# Designing a minibinder against a Tepidiforma nucleotidyltransferase family protein

The target was a nucleotidyltransferase family protein from Tepidiforma.

Target sequence: MDPRTRAIADWVVARLGGDPRIRRIILFGSRARGDARERSDVDLAIEAPGADPVAWDDILAALDEAPTLLQLDVVRLEDAPEALRAAIEREGIELHHAVAA

Starting minibinder: HLSPEERKERVKQLRRRVLKFIKTEFREVIEYSRKNAPDGFTSEDDDKLDSLFAGLVALAFKVEDGDFSGVLEKAREDLAKFLKDMELEEYLQ

Predicted structure:
């Protein structure tokens, strides 16, 4: 994981890791595989089983605070098509995992 | 007639809107500079803008009274200086 991606990942975990609605945060796509270009998007999967639509929108809005000009592309893991979900589980880097409350 | 909690929530929402606006402006300057900079746009130029934006995020989080005019002014100054250094002052029209 390159330093720029690591800094963004650390920020995301610090910002969202205390949110009880979030179970997992997973980096996927080219930055997880290690084949990202300099301006590649940051692909994030978030598992949030307890979030209603308002809570989900607030989670997304919090990411507007990210101290980067790179685009953060977020997939809700619960809504991902099965093929994408399988790729995330196979190739993703788990950034955050909540212990069951 | 906002309670203290309601005032803090309003400041939080304004901060998010201001940062989103600034992020959009910075991204537009990146796209313009990549297309038009006479000497090109390098990874160092990209890193510079990313660092300037990170500084504006930090500044925005110091604002507690909802007055983000200082953050917006600094963003404008940072972009103007960057564009001048890139020989792209015409963007500032």
């Amino acid at each position: 994981m390159d330093p720029r991606t690591r800094a963004i990942a650390d920020w995301v975990v610090a910002r969202l890791g205390g949110d009880p609605r979030i179970r997992r945060i997973i980096l996927f796509g080219s930055r997880a595989r290690g084949d990202a270009r300099e301006r590649s998007d940051v692909d994030l999967a978030i598992e949030a089983p307890g979030a209603d639509p308002v809570a989900w929108d607030d989670i997304l809005a919090a990411l507007d605070e990210a101290p980067t000009l790179l685009q953060l592309d977020v997939v809700r893991l619960e809504d991902a098509p099965e093929a994408l979900r399988a790729a995330i589980e196979r190739e993703g880097i788990e950034l955050h995992h909540a212990v069951a409350a | 007639h906002l309670s203290p909690e309601e005032r803090k929530e309003r400041v939080k929402q304004l901060r998010r809107r201001v940062l989103k606006f600034i992020k959009t402006e910075f991204r537009e300057v990146i796209e313009y500079s990549r297309k038009n900079a006479p000497d090109g746009f390098t990874s160092e130029d990209d890193d510079k803008l990313d660092s300037l934006f990170a500084g504006l995020v930090a500044l925005a989080f110091k604002v507690e009274d909802g007055d983000f005019s200082g953050v917006l002014e600094k963003a404008r100054e940072d972009l103007a200086k960057f564009l001048k250094d890139m020989e792209l002052e015409e963007y500032l029209q």

Nothing was tested at the bench, so all structures and effects on binding are a model's predictions.

Design 1. R16E/V57T scored far below the starting design and gave no reliable model of the complex. In the binder's first helix, R16 had formed salt bridges with target D58 and E65, while V57 in the second helix had rested on target P67. A glutamate would probably be repelled by those acids, and threonine brought a hydroxyl to a nonpolar contact, so either swap could have contributed.

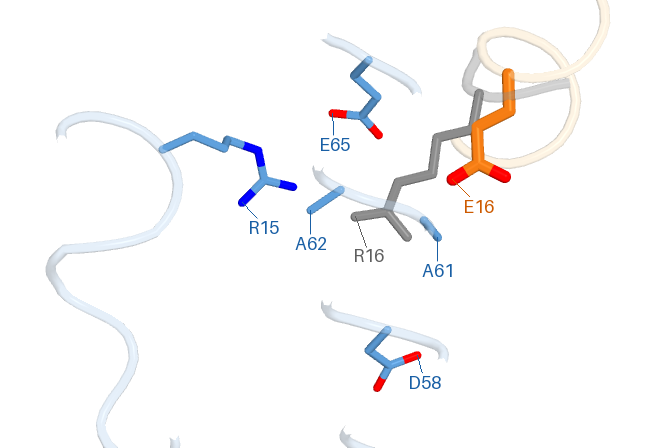
R16E near target R15, D58 and E65, with the old side chain in gray, the new one in orange and target residues in blue. Here and below, any dashes link polar atoms that lie close in one sampled model; a bond that most other predictions lack is treated as absent in the text.

Design 2. K20Q/S43T/D46E/F61L was predicted to bind more weakly than the start. Q20, in helix 1, gained a hydrogen bond to target D64, while T43 and L61 in helix 2 behaved much like their predecessors. E46 kept the salt bridge to target R39 but lost the one to R4, and binder R16 traded target D58 for D64. The rearranged charge pairs may have cost more than the new hydrogen bond returned.

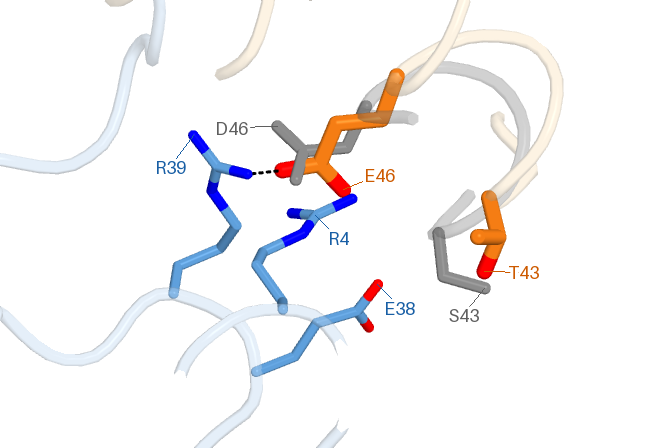
D46E and S43T beside target R4, E38 and R39.

Design 3. R16W/F61H was expected to reduce affinity sharply. Tryptophan only grazed target D64, giving up the arginine's salt bridges and its packing against A61, A62 and E65. Histidine also failed to keep the phenylalanine's contact with target E65. Both swaps thus loosened the hold on the same acidic helix, and new packing elsewhere, by binder R34 and D50, apparently could not compensate.

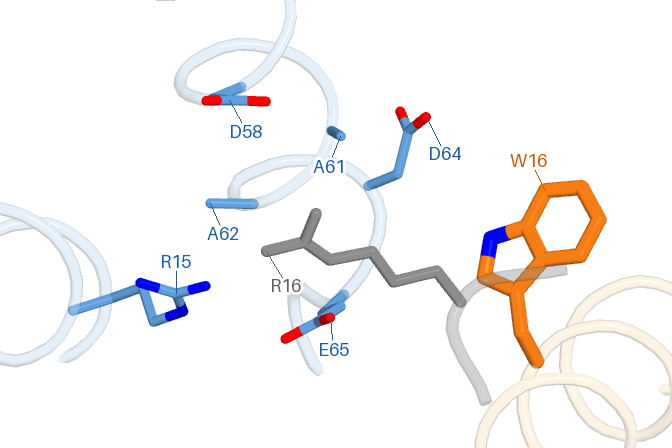
R16W with target D58, A61, A62, D64 and E65.

Design 4. With R16E/D46Y, the design scored far below the start and could not be placed on the target with confidence. Besides again facing acid with acid at position 16, it removed the carboxylate that had paired with target R4 and R39. Charge complementarity probably suffered at both ends of the interface.

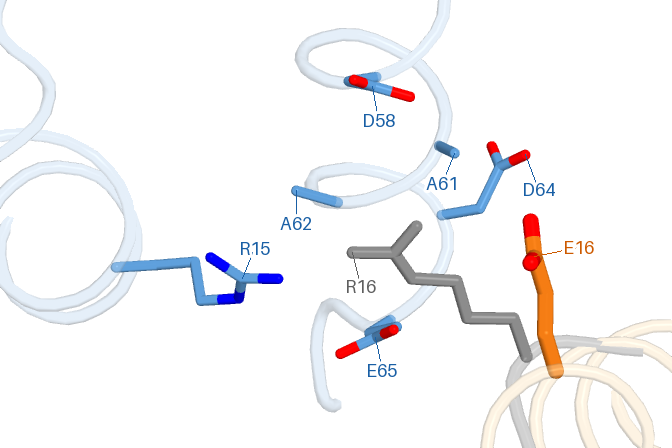
R16E shown against target R15, D58, D64 and E65.

Design 5. R27Y/V57W was predicted to destabilize the complex severely. From helix 1, R27 had hydrogen-bonded to target Q71 and the backbone of L69 and L70. Tyrosine packed against L69 and kept only the bond to that residue, as a hydroxyl cannot reproduce the spread of donors on a guanidinium group. W57 stayed on target P67 and reached E65, but binder R16 lost its packing on E65 and its bridge to D58. The larger rings may have made their contacts at the expense of better ones.

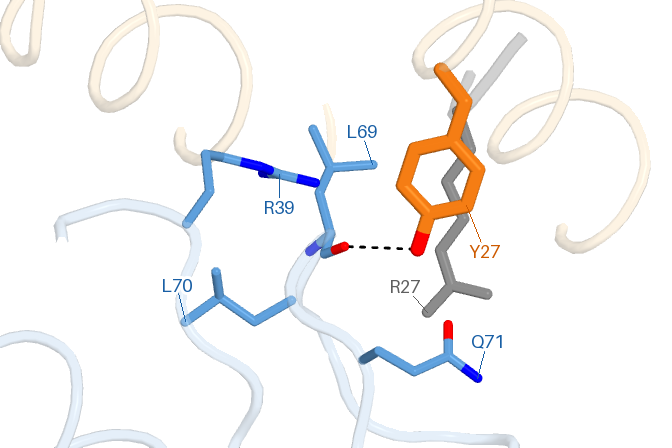
R27Y next to target L69, L70 and Q71.

Design 6. Weaker binding was also predicted for R27A/F53Y. Alanine could make none of the arginine's hydrogen bonds to the target loop. In helix 2, F53 had covered target P67, T68 and L69, whereas tyrosine no longer engaged P67. Binder I30 also came away from target L69, although K23 picked up contacts with the loop. The loss could have been polar, nonpolar or both.

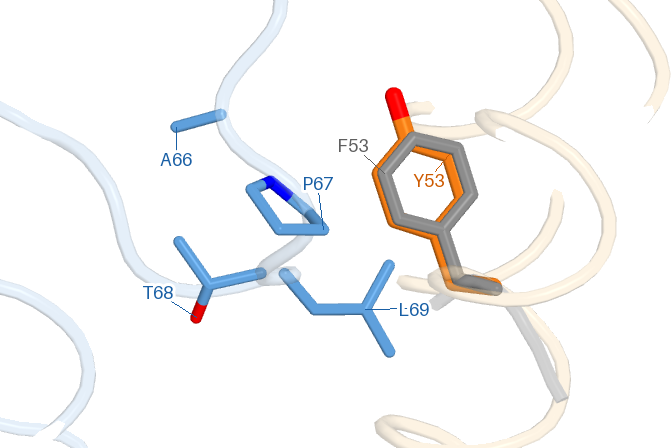
F53Y alongside target P67, T68 and L69.

Design 7. L19A/R34K, both in helix 1, scored about level with the start, which remained the current lead. A19 settled against target E65, which leucine had only brushed, and binder R15 gained a salt bridge to the same residue. K34, however, put its positive charge near target R39. Small gains and a small repulsion may have cancelled.

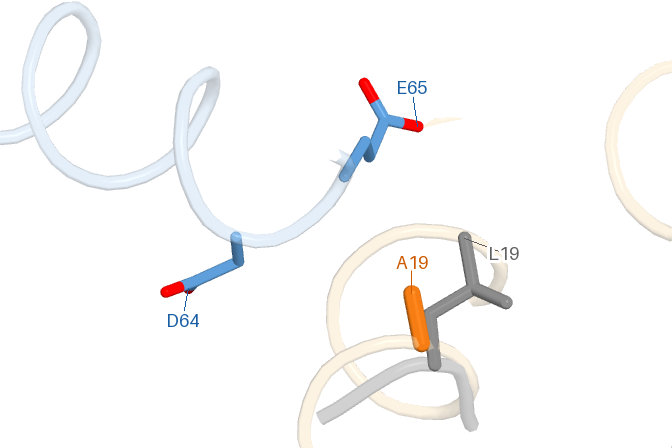
L19A facing target D64 and E65.

Design 8. R10A/K23R was predicted to bind more tightly and became the current lead. Both positions lay in helix 1, but position 10 had no lasting contact with the target before or after. K23 had merely skimmed the place where the target's acidic helix runs into a loop, whereas R23 hydrogen-bonded to the backbone of D64, A66 and T68. Arginine suits such a site because it can bridge exposed carbonyls. That made K23R the likelier source of the gain, though it was not tested alone.

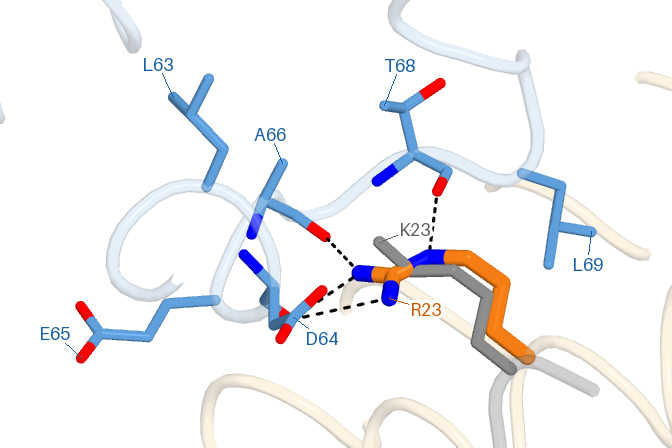
K23R among target D64, A66, T68 and their neighbors.

Design 9. R16K/D50E scored below the new lead. Lysine still lay against target E65, but lost the arginine's salt bridges to D58 and E65 and its packing on A61 and A62. In helix 2, E50 kept the aspartate's hydrogen bond to the target L69 backbone, added one to T68 and packed against R4 and T68, while the salt bridge to R4 passed to binder D47. Most of the lost contacts were at position 16, suggesting that positive charge alone was not enough there.

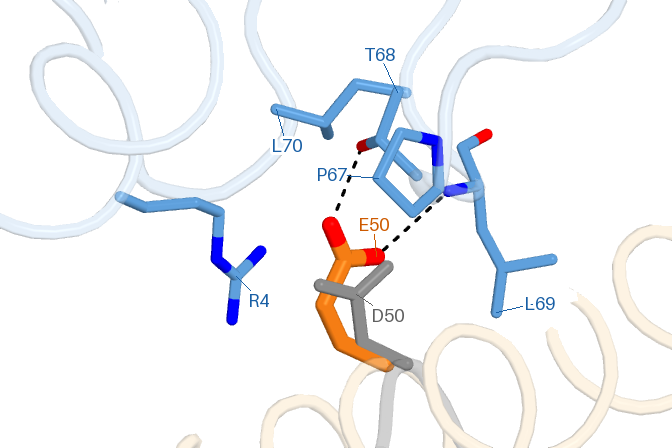
D50E with target R4, T68 and L69.

Design 10. D50E/F61M was expected to enhance affinity, and both swaps were carried forward. E50 made the same contacts as in design 9, its extra methylene presumably helping it lie along target R4 and T68, and binder D47 again paired with R4. Methionine took over the phenylalanine's place against target E65. Since designs 9 and 10 shared D50E, their difference pointed to a cost from R16K, a benefit from F61M, or both.

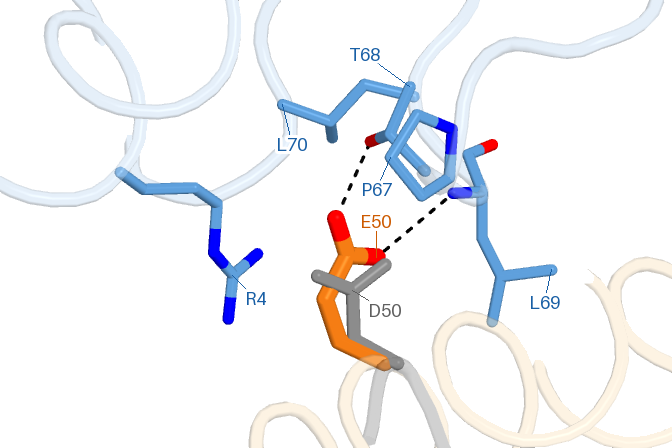
D50E near target R4 and the loop from P67 to L70.

Design 11. E5A/F26W left predicted affinity essentially unchanged and was not kept. Both were helix 1 swaps, and position 5 stayed clear of the target. Tryptophan leaned on target L69 just as phenylalanine had, so position 26 seemed to accept a larger aromatic ring without profiting from it.

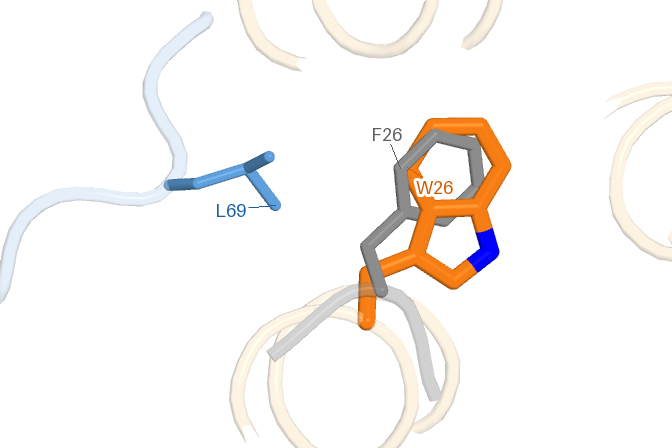
F26W beside target L69.

Design 12. R16Y/K20I/E50D/F53Q scored far below the current lead, with no dependable binding mode. The swaps removed the arginine paired with target E65, replaced a lysine lying against D64, shortened the acid at T68 and put an amide where a ring had covered P67, T68 and L69. Aspartate at position 50 had been compatible with a bound model earlier, so suspicion fell mainly on positions 16 and 53.

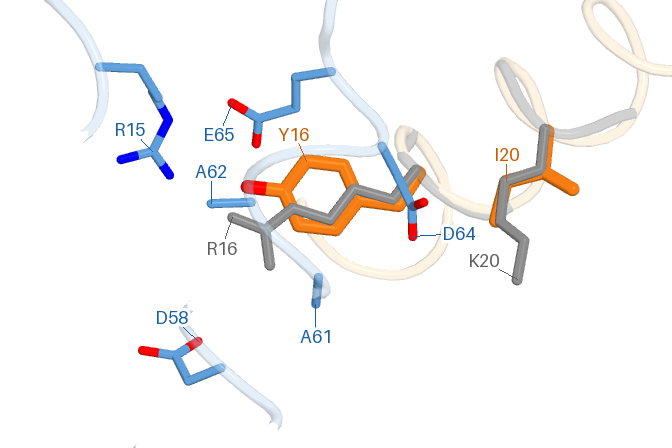
R16Y and K20I, laid onto the earlier design's pose, with target D58, A61, D64 and E65.

Design 13. F21L/G70P made no appreciable difference to predicted binding, and the current lead stood. Neither position 21 in helix 1 nor position 70 in helix 3 engaged the target in either version. Proline often disturbs a helix, and the contacts did not explain why it was tolerated here.

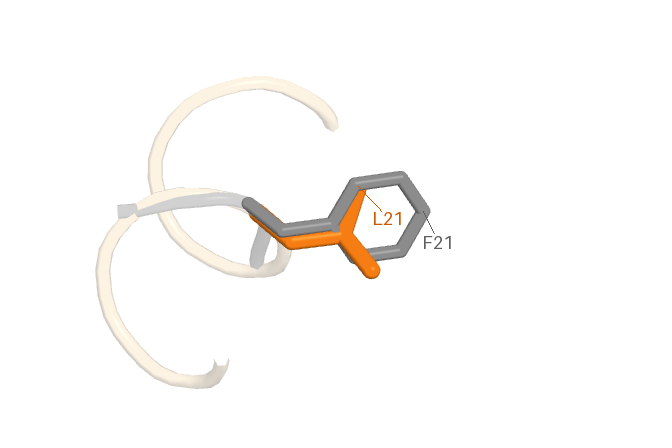
F21L, with no target residue close enough to be drawn.

Design 14. D46Q/D47I was predicted to destabilize the complex. Both helix 2 aspartates had formed salt bridges with target R4, and D46 also with R39, although both sat near the like charge of target E38. Q46 hardly reached R4, and I47 made no persistent contact. Binder E50 gained a bridge to R4, but neutralizing both acids apparently sacrificed more attraction than it relieved repulsion.

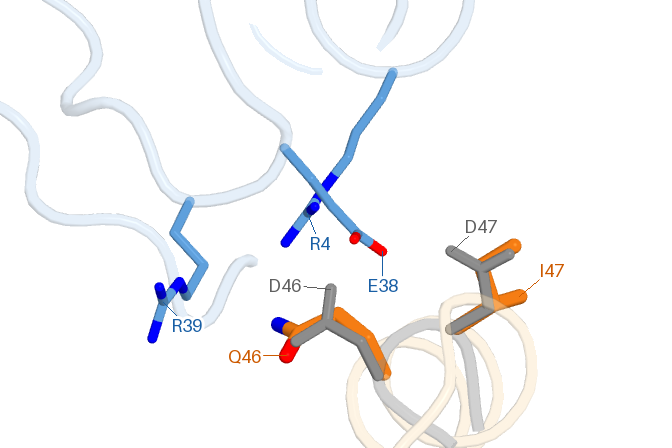
D46Q and D47I opposite target R4, E38 and R39.

Design 15. L19I/R34I/D39N/D47Q was predicted to stabilize the complex and became the current lead. I19 packed against target E65, I34 removed a positive charge from beside target R39, and N39, in a binder loop, stayed out of contact. Q47 gave up a bridge to target R4 but also withdrew an acid from beside E38. Binder S43 now hydrogen-bonded to E38 and E50 paired with R4, while D46 kept its bridge to R4 and lost that to R39. Relief of repulsion was a plausible explanation, though no single swap could be credited. Set beside design 14, the result suggested that the acid at 46 mattered more than the one at 47.

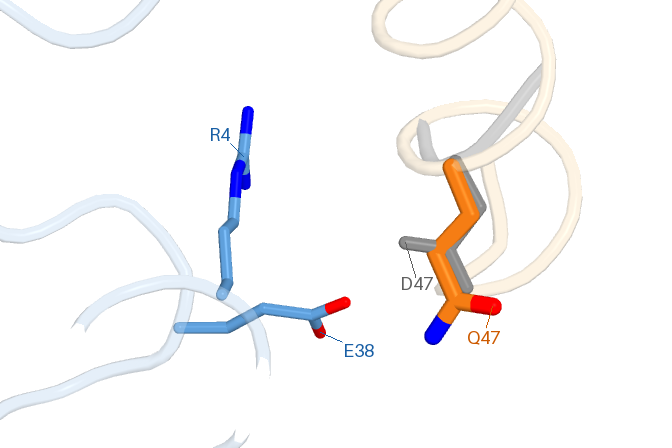
D47Q near target R4 and E38.

Design 16. Much weaker binding was predicted for I34L/F53N, and no convincing complex emerged. I34 had only marginal contact with target R39, and leucine was a conservative replacement. F53N was the likelier cause, because a small polar side chain could hardly replace a ring spanning target P67, T68 and L69. That reading also fitted design 12.

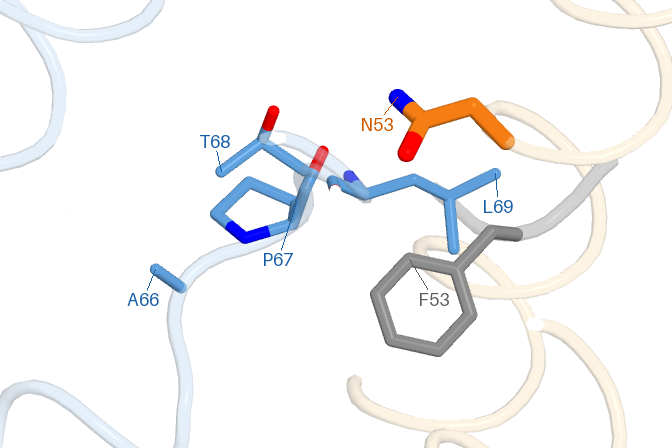
F53N, laid onto the earlier design's pose, with target P67, T68 and L69.

Design 17. R23I/I34S/E50K/V57A scored far below the current lead, and its position on the target was uncertain. Isoleucine could not supply the hydrogen bonds that R23 had made to the target backbone, K50 reversed the charge facing target R4, and A57 offered less surface to P67. Any of these could have hurt, whereas I34S altered only a glancing contact.

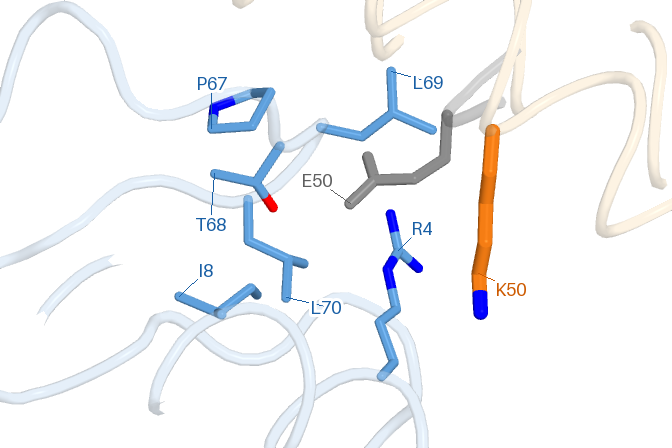
E50K with target R4, I8, T68 and L69.

The best design overall was design 15, which carried R10A/L19I/K23R/R34I/D39N/D47Q/D50E/F61M. It scored far above the start, and its interface was modelled with confidence.

Final sequence: HLSPEERKEAVKQLRRRVIKFIRTEFREVIEYSIKNAPNGFTSEDDQKLESLFAGLVALAMKVEDGDFSGVLEKAREDLAKFLKDMELEEYLQ

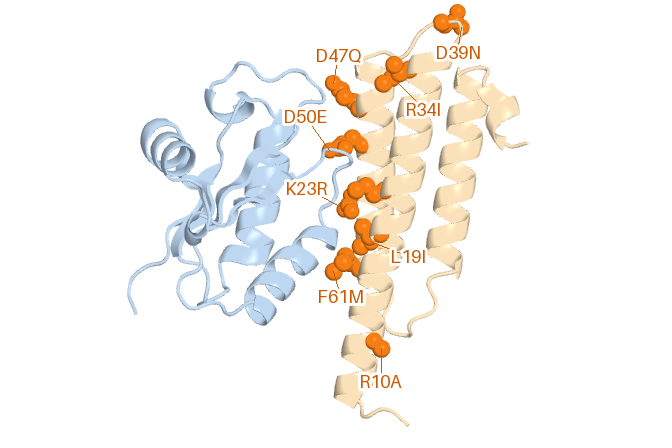
The final complex, with the target in pale blue, the binder in pale orange and side chains that differ from the start as orange spheres.

The predictions favored a binder that held the target loop around P67 to L70 by both its side chains and its backbone. Binder F53 supplied the central nonpolar contact, flanked by a compact valine at 57 on target P67 and an aromatic ring at 26 on L69. Arginines at binder positions 23 and 27 supplied hydrogen bonds to the target backbone between D64 and L70.

On either side, the predictions favored matching charges. The target's acidic helix was best met by arginine at 16 paired with E65 and lysine at 20 paired with D64, supported by nonpolar packing from I19 and M61. Target R4 was best met by aspartate at 46 and glutamate at 50, the latter also bonding to T68 and the L69 backbone. Neutral side chains at binder positions 34 and 47 avoided like charges near target R39 and E38, respectively.

Because swaps always came in groups, these preferences remain inferences. The predictions argued against replacing binder R16, R23 or R27, adding polarity at 53, moving away from valine at 57, putting a positive charge at 50, or removing the acids at 46 and 47 together.